Ranking variants of a minibinder against an NTF2 family protein

The target was a nuclear transport factor 2 (NTF2) family protein from Burkholderiales: MSPMSAQHPAQHQAESKAQVQPQNLALLQQQVRSAETAFAASMAQRDHAAFNQFLSEEAVFFSEDKVLRGKSQVAEGWRPYFLKSQAPFSWAADQIEVLASGTLAHSSGPVYNAKGKLIARFSSIWRLEAEGSWRIIFDKGNEVCDCSDK

The starting binder had 72 residues: SFYERARRRLASYPSASRAVRLIAEIGLGFYQKIEADGDADDEARRRLLEELIEEAKADGERQEEEARRRRQ

The two are predicted to dock like this:
């Protein structure tokens, strides 16, 4: 089978030697910002189902010393955070960078507890998946100096 | 280990942009934890890390080519 005609599944995206033009990159940055904003809104709106829609099937979340591997483990591990009427925390990106390939992005920003106190920073890696949606493939939080919430 | 080999591969692309290296380093950190948890044969996560490393390779090559052109 010819490599040109049989194209590996990744040929459509992953080997992307294509480089996104500057104006398209800004558009992609806005798409990622909107995705992160909607992702954070799912927590605020207590909508676990909406939260799960942002997860790649390959998602990996790192929380403290626990690694959640795949959409199902992430969804189940995060379910407890959606049980009470008040969200336990909120976040927003203050940094977003889309890679030149246009298919990967990094977002990061502060995480606040229910009282509005800064408790951590998050870091998420988003991937533009084949159906055209940005989905999270990696997510971690780094606590801001433990219980020294200041 | 797969983690150690991946780390060495990433280091061999020093010209990759800071953003690409940051993303790959995040992926490396996750796979290091996965191996520590005894799940070294997690094929899906291994392939994901390889995707990030290939992105760093491609980006490093692009950065070197761009730098070469600027020196003309």
């Amino acid at each position: 089978m010819s490599p040109m005609s049989a194209q590996h599944p990744a040929q459509h995206q992953a080997e992307s030697k294509a480089q996104v033009q500057p104006q398209n990159l800004a558009l992609l940055q806005q798409q990622v910002r909107s995705a992160e904003t909607a992702f954070a809104a799912s927590m605020a709106q207590r909508d676990h189902a909406a939260f799960n829609q942002f997860l790649s099937e390959e998602a990996v979340f790192f929380s403290e010393d626990k690694v959640l591997r795949g959409k199902s483990q992430v969804a189940e591990g995060w379910r407890p955070y959606f049980l009470k009427s008040q969200a336990p925390f909120s976040w927003a990106a203050d940094q977003i960078e889309v890679l030149a390939s246009g298919t990967l992005a990094h977002s990061s920003g502060p995480v606040y507890n229910a009282k509005g106190k800064l408790i951590a920073r998050f870091s998420s890696i988003w991937r533009l998946e084949a159906e055209g949606s940005w989905r999270i493939i990696f997510d971690k939080g780094n606590e801001v100096c433990d219980c020294s919430d200041k | 280990s797969f983690y150690e080999r991946a780390r060495r591969r990433l280091a061999s692309y020093p010209s990759a942009s800071r953003a690409v290296r940051l993303i790959a380093e995040i992926g490396l950190g996750f796979y290091q934890k996965i191996e520590a948890d005894g799940d070294a044969d997690d094929e899906a996560r291994r392939r994901l890390l390889e995707e990030l490393i290939e992105e760093a390779k491609a980006d490093g090559e692009r950065q070197e080519e761009e730098a070469r052109r600027r020196r003309q």

The site lay mostly on the target's strands, where Val60, Phe62, Leu104, Ile125, Ile137 and Phe138 offered nonpolar surface, joined by Leu99 from a loop. Polar target residues included Glu58, Arg69, Glu97, His106 and Arg127. The binder met this surface mainly with its second and third helices.

All structures and binding outcomes here were computed, not measured. Each trial mutated the best design so far, called the parent.

In trial 1, the F30L variant was predicted to bind worse than the starting design. On the binder's second helix, Phe30 had rested against target Val60, Phe62 and Phe138. Leucine kept both aromatic partners but lost Val60, suggesting that it covered too little surface in this pose.

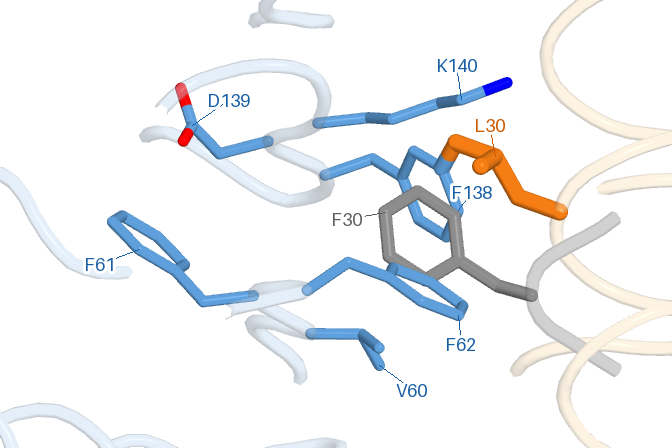
F30L near target Val60, Phe62 and Phe138, with the old side chain gray, the new one orange and target residues blue. In every panel, a dashed line is a polar contact in that particular model; the text follows the consensus of the predictions, so the two can differ.

Trial 2 combined I23V, R45E, E51I and L52K, for a large loss in predicted affinity. No reliable pose emerged. In the parent, binder Ile23 and Leu52 had covered nonpolar surface, Glu51 had paired with target Arg127, and binder Arg45 had lain against target Glu58. Misplaced charges and a missing salt bridge were plausible causes.

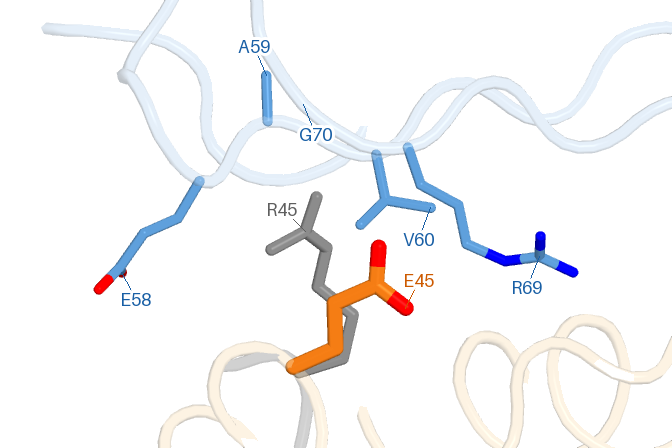
R45E, with the variant laid onto the parent's pose, near target Glu58, Val60 and Arg69.

Consider trial 3, in which I23T, I34V, R45Y and L48Y greatly worsened modelled binding. The complex could not be placed with confidence. Threonine may have been too polar where binder Ile23 had met target Leu99 and Ile125, and tyrosine too bulky where binder Leu48 had met target Ile137 and Phe138.

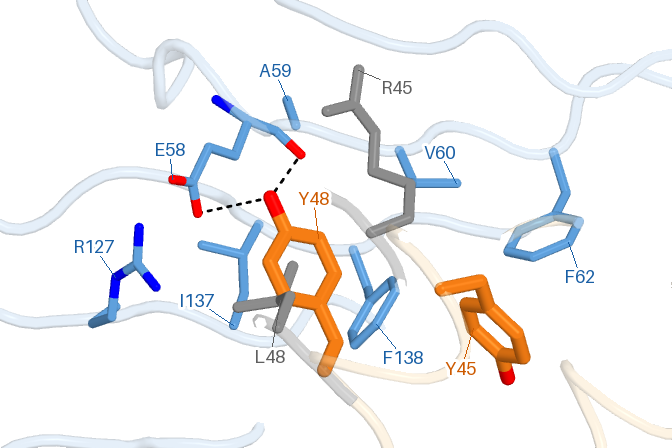
L48Y and R45Y beside target Glu58, Val60, Ile137 and Phe138.

Predicted binding after S15N, D37R, D39N and A56V, in trial 4, deteriorated sharply, and the pose was uncertain. Of these binder residues, only Asp39, in a loop, had made steady contact, forming a salt bridge with target Arg69. Asparagine lacks the charge for that pairing, although its effect could not be separated from the others.

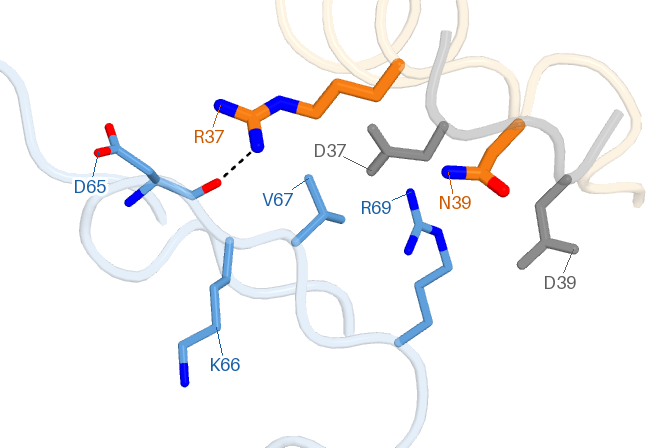
D37R and D39N near target Asp65, Val67 and Arg69.

In the modelled complex of trial 5, the variant with I26T and R45P bound far more favorably than the parent. Binder Thr26 kept isoleucine's contact with target Ile125 and added His106. On the binder's third helix, Arg45 had leaned on target Glu58, Val60 and Arg69, whereas proline only grazed Val60, Arg69 and Phe138. The pose shifted, bringing binder Ile23 onto target Leu104 and drawing binder Phe30 off target Val60. Removing a positive charge beside target Arg69 may have helped, but neither mutation was tested alone. Both were carried forward.

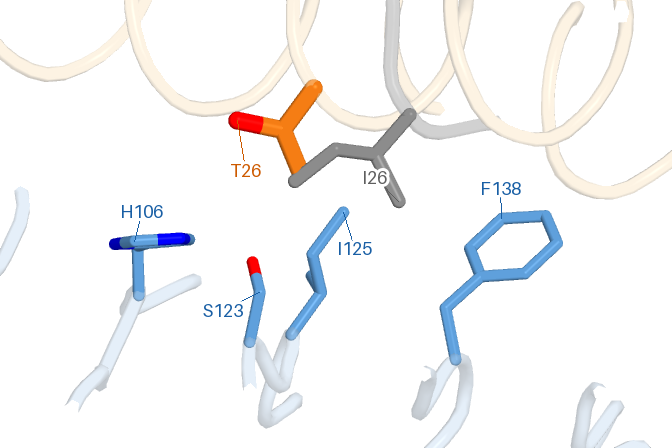
I26T beside target His106 and Ile125.

For the L22K and I23L variant of trial 6, the computed interface was far weaker. Binder Leu22 had lain against target Glu97 and His106, and lysine traded this for a hydrogen bond to target Gln95. Binder Leu23 retained isoleucine's partners and added target His106. Lost packing at position 22 was a likely cost, though altered branching at 23 could also have mattered.

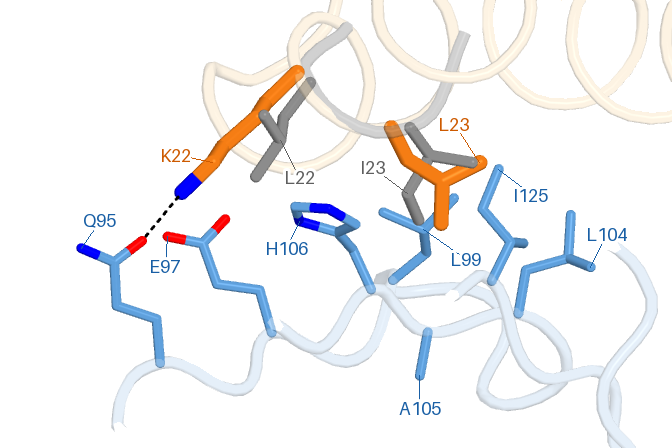
L22K and I23L near target Gln95, Glu97, Leu99 and His106.

Trial 7 tested A44G against the target and gave a gain in predicted affinity. Neither alanine nor glycine at this third-helix position touched the target steadily. Elsewhere, binder Arg18 gained a salt bridge with target Glu97, so the benefit may have been indirect; local contacts did not explain it. This variant became the parent.

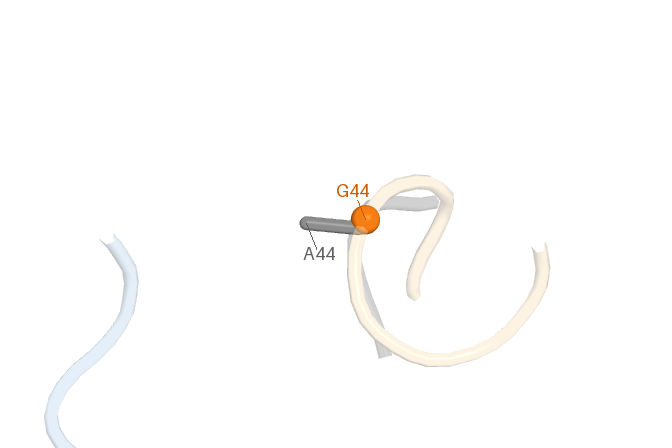
A44G, with no target residue close enough to be drawn.

Take trial 8, where V20L, D42N, L48N and L52A made expected binding much worse. Binder Leu48 and Leu52 had together covered target Leu104, Ile125, Ile137 and Phe138. In a shifted pose, asparagine at 48 instead hydrogen-bonded to target Glu58 and Arg127, while alanine scarcely reached target Leu104. These bonds and the wider reach of binder Leu20 apparently could not replace the lost nonpolar packing.

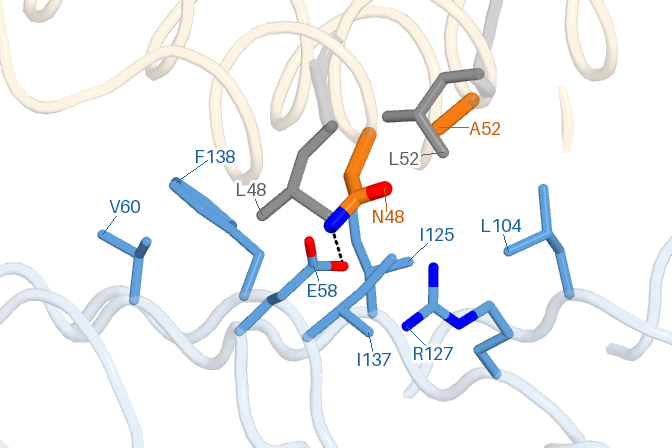
L48N and L52A among target Glu58, Leu104, Arg127 and Phe138.

Modelled binding after I34L and L48Q, in trial 9, fell steeply, with no dependable pose. Binder Ile34 had contacted target Phe62 and Val67, and leucine might have fitted differently. Glutamine, like asparagine before it, put a polar amide at a position that had faced target Ile137 and Phe138, probably a poor match.

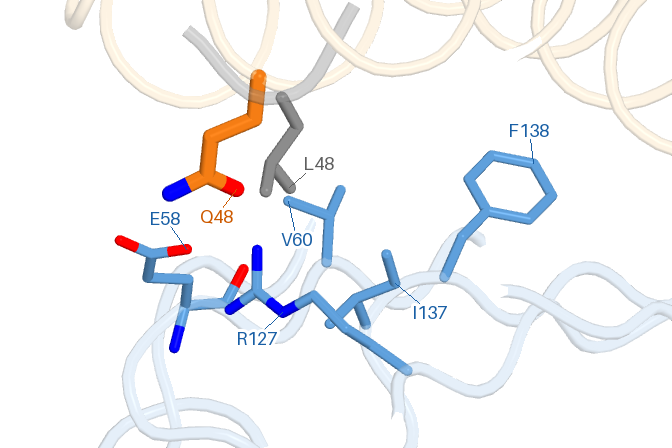
L48Q near target Glu58, Ile137 and Phe138.

In the calculations for trial 10, the variant with L22K, F30E, E51A and R62N bound far less favorably than the parent. Its placement was unresolved. Binder Phe30 had nestled among target Phe62, Ile125 and Phe138, where burying a carboxylate would be costly. Alanine at 51 also could not sustain the salt bridge to target Arg127.

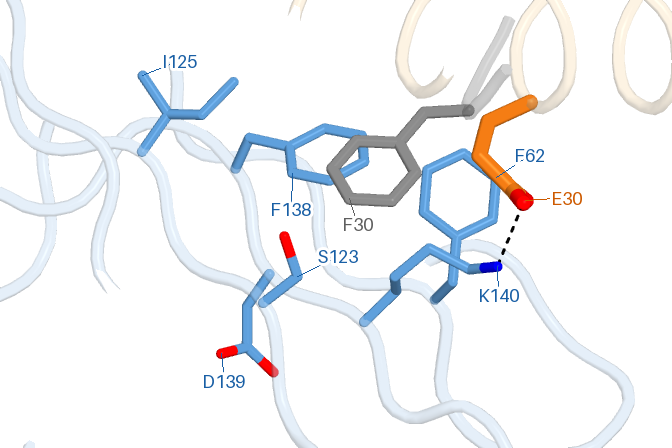
F30E among target Phe62, Ile125, Phe138 and Lys140.

For trial 11, with L49V and E55D, the interface was predicted to be much weaker. Binder Glu55 had hydrogen-bonded to target Thr103. Aspartate, one carbon shorter, stayed against target Leu104 but lost that bond. Binder Leu49 had made no steady contact, and valine only brushed target Phe138. Both replacements also suit helices less well, which may have contributed.

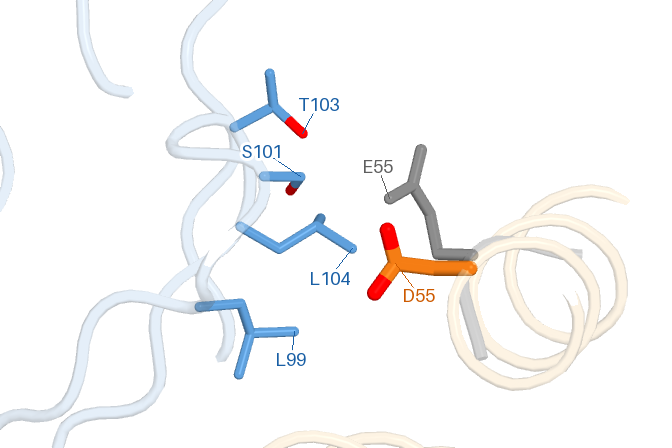
E55D beside target Ser101, Thr103 and Leu104.

Trial 12 brought together L22V, G27L, D37R and K57L, for a gain in computed affinity. Binder Leu27 settled against target Ile125, which glycine had hardly reached. Binder Arg37, unlike the aspartate it replaced, contacted target Val67 and hydrogen-bonded to the backbone of target Asp65, despite the like charge of target Arg69 nearby. Binder Val22 kept leucine's partners, and position 57 remained out of contact. The additions plausibly outweighed losses such as that between binder Val20 and target Leu99. All four mutations passed into the new parent.

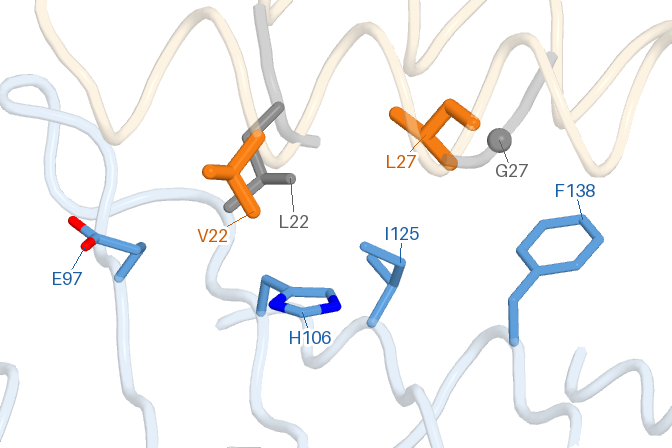
L22V and G27L near target Glu97, His106 and Ile125.

Predicted binding after K33Q and E55N, in trial 13, remained comparable, and the parent was kept. Binder Gln33 preserved contact with target Phe62 and Lys140 without lysine's like charge. Binder Asn55 held both the hydrogen bond to target Thr103 and the contact with target Leu104, suggesting that position 55 needed hydrogen bonding more than charge.

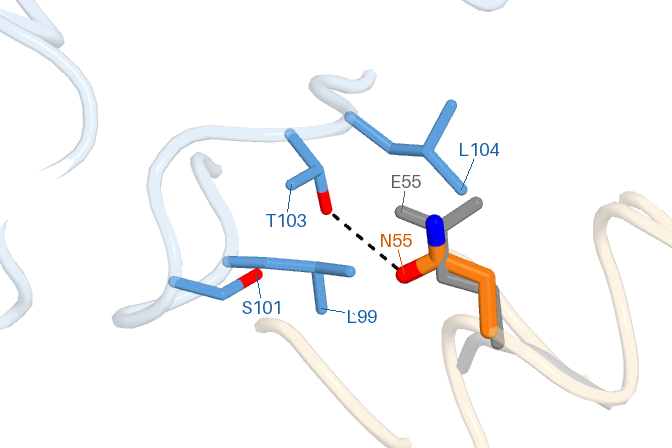
E55N beside target Thr103 and Leu104.

In the models for trial 14, the variant with A19Y, F30M, D42Y and D59I bound far less favorably than the parent. Binder Asp59 had hydrogen-bonded to the target loop at Ala100 and Ser101, which an isoleucine side chain cannot do. Binder Tyr42 touched target Arg69 but gave up aspartate's salt bridge. Since binder Tyr19 and Met30 retained the earlier partners, the polar losses seemed the likelier cause.

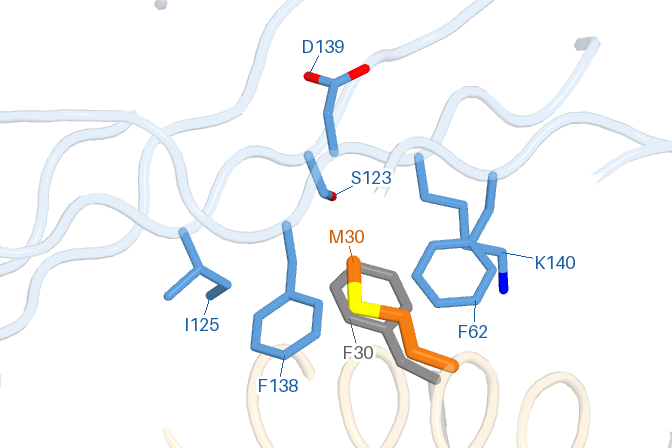
F30M near target Phe62, Phe138, Asp139 and Lys140.

For the L27M, F30R, D41P and D42P variant of trial 15, the modelled interface was weaker. The prolines removed the salt bridges from the binder's loop to target Arg69. Binder Arg30 stayed against target Phe62 and Phe138 but lost Lys140, perhaps through charge repulsion, while binder Met27 still met target Ile125. No single mutation could be blamed.

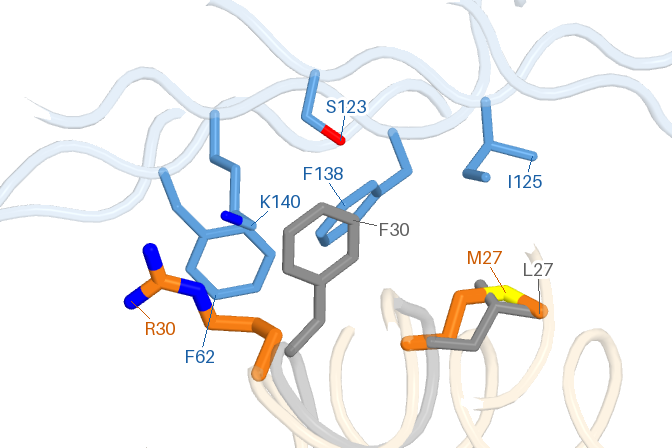
F30R and L27M near target Phe62, Ile125, Phe138 and Lys140.

Trial 16 assessed R62S alone and showed essentially no change in predicted affinity. Binder Arg62 had only skimmed target Ser101, and serine made no lasting contact, so there was apparently little to lose. The parent stood.

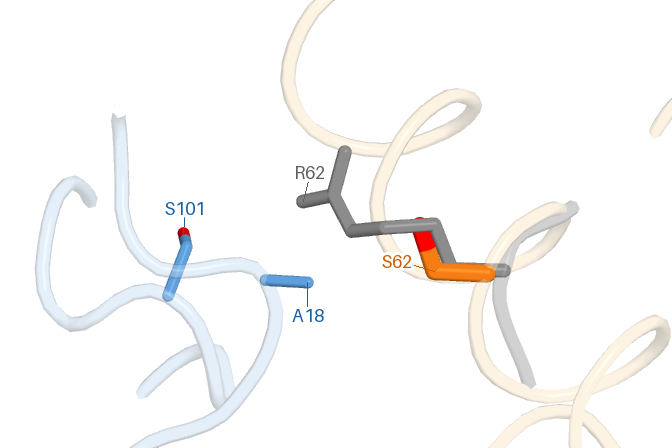
R62S near target Ala18 and Ser101.

Consider trial 17, whose F30L and D41S left computed binding about the same and were not adopted. Binder Ser41 lost the salt bridge to target Arg69 but kept the backbone hydrogen bond. Binder Leu30 retained target Phe62, Phe138 and Lys140, and binder Leu27 now reached Phe138 too. Unlike in trial 1, position 30 had no contact with target Val60 to lose, which may explain the tolerance.

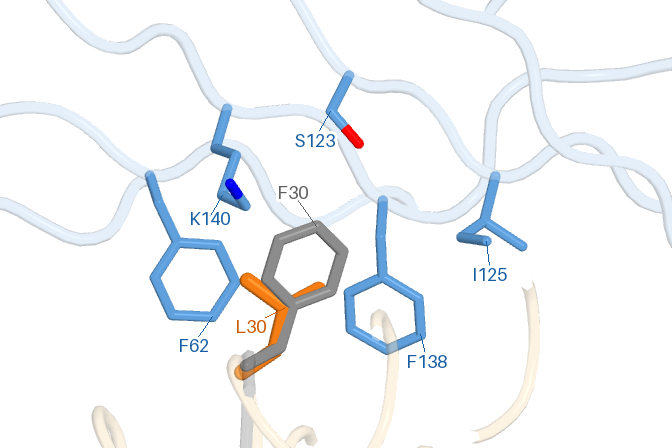
F30L among target Phe62, Phe138 and Lys140.

In the modelled complex of trial 18, the variant with D42Q and L48F bound less favorably than the parent. Binder Gln42 exchanged the salt bridge to target Arg69 for a glancing contact. Binder Phe48 met target Glu58, Ile137 and Phe138, as leucine had. The lost charge pair was the more visible cost, though the larger ring may also have fitted less well.

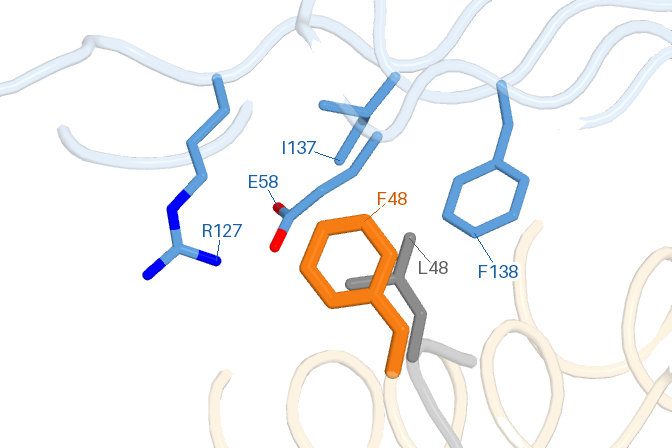
L48F beside target Glu58, Ile137 and Phe138.

The best design overall came from trial 12 and was predicted to bind far better than the start. It carried L22V, I26T, G27L, D37R, A44G, R45P and K57L: SFYERARRRLASYPSASRAVRVIAETLLGFYQKIEARGDADDEGPRRLLEELIEEALADGERQEEEARRRRQ

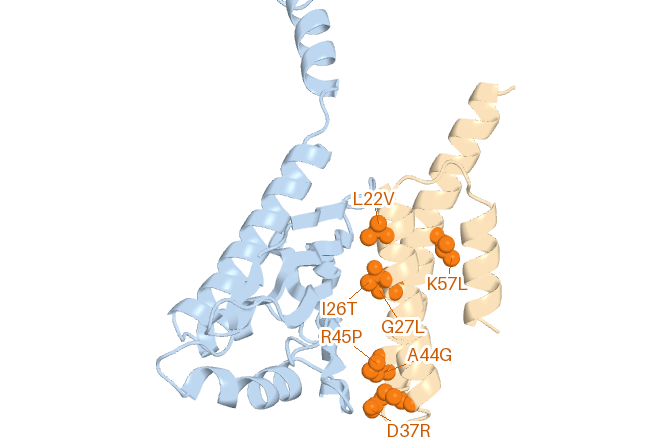
The final complex, with the target pale blue, the binder pale orange and side chains that differ from the start as orange spheres.

The predictions favored a binder that covered this target's strands with nonpolar side chains: Ile23 against target Leu99 and Leu104, Leu27 against target Ile125, Phe30 and Ile34 against target Phe62, and Leu48 and Leu52 against target Ile137 and Phe138. Leucine could serve at binder position 30, but only in the later background. They also favored binder Thr26 together with Pro45, glycine at 44, and valine or leucine at 22.

Around that core, the preferred design had polar anchors: Arg18 to target Glu97, Arg37 to the backbone of target Asp65, aspartates at 41 and 42 to target Arg69, glutamate at 55 (or, comparably, asparagine) to target Thr103, and Asp59 to target Ala100 and Ser101. The predictions argued against lysine at binder position 22, charge at 30, polar residues at 48, small or charged residues at 52, aspartate at 55, and removing the carboxylates at 42 and 59. Because these warnings came from combined mutations, each is less certain than the overall pattern.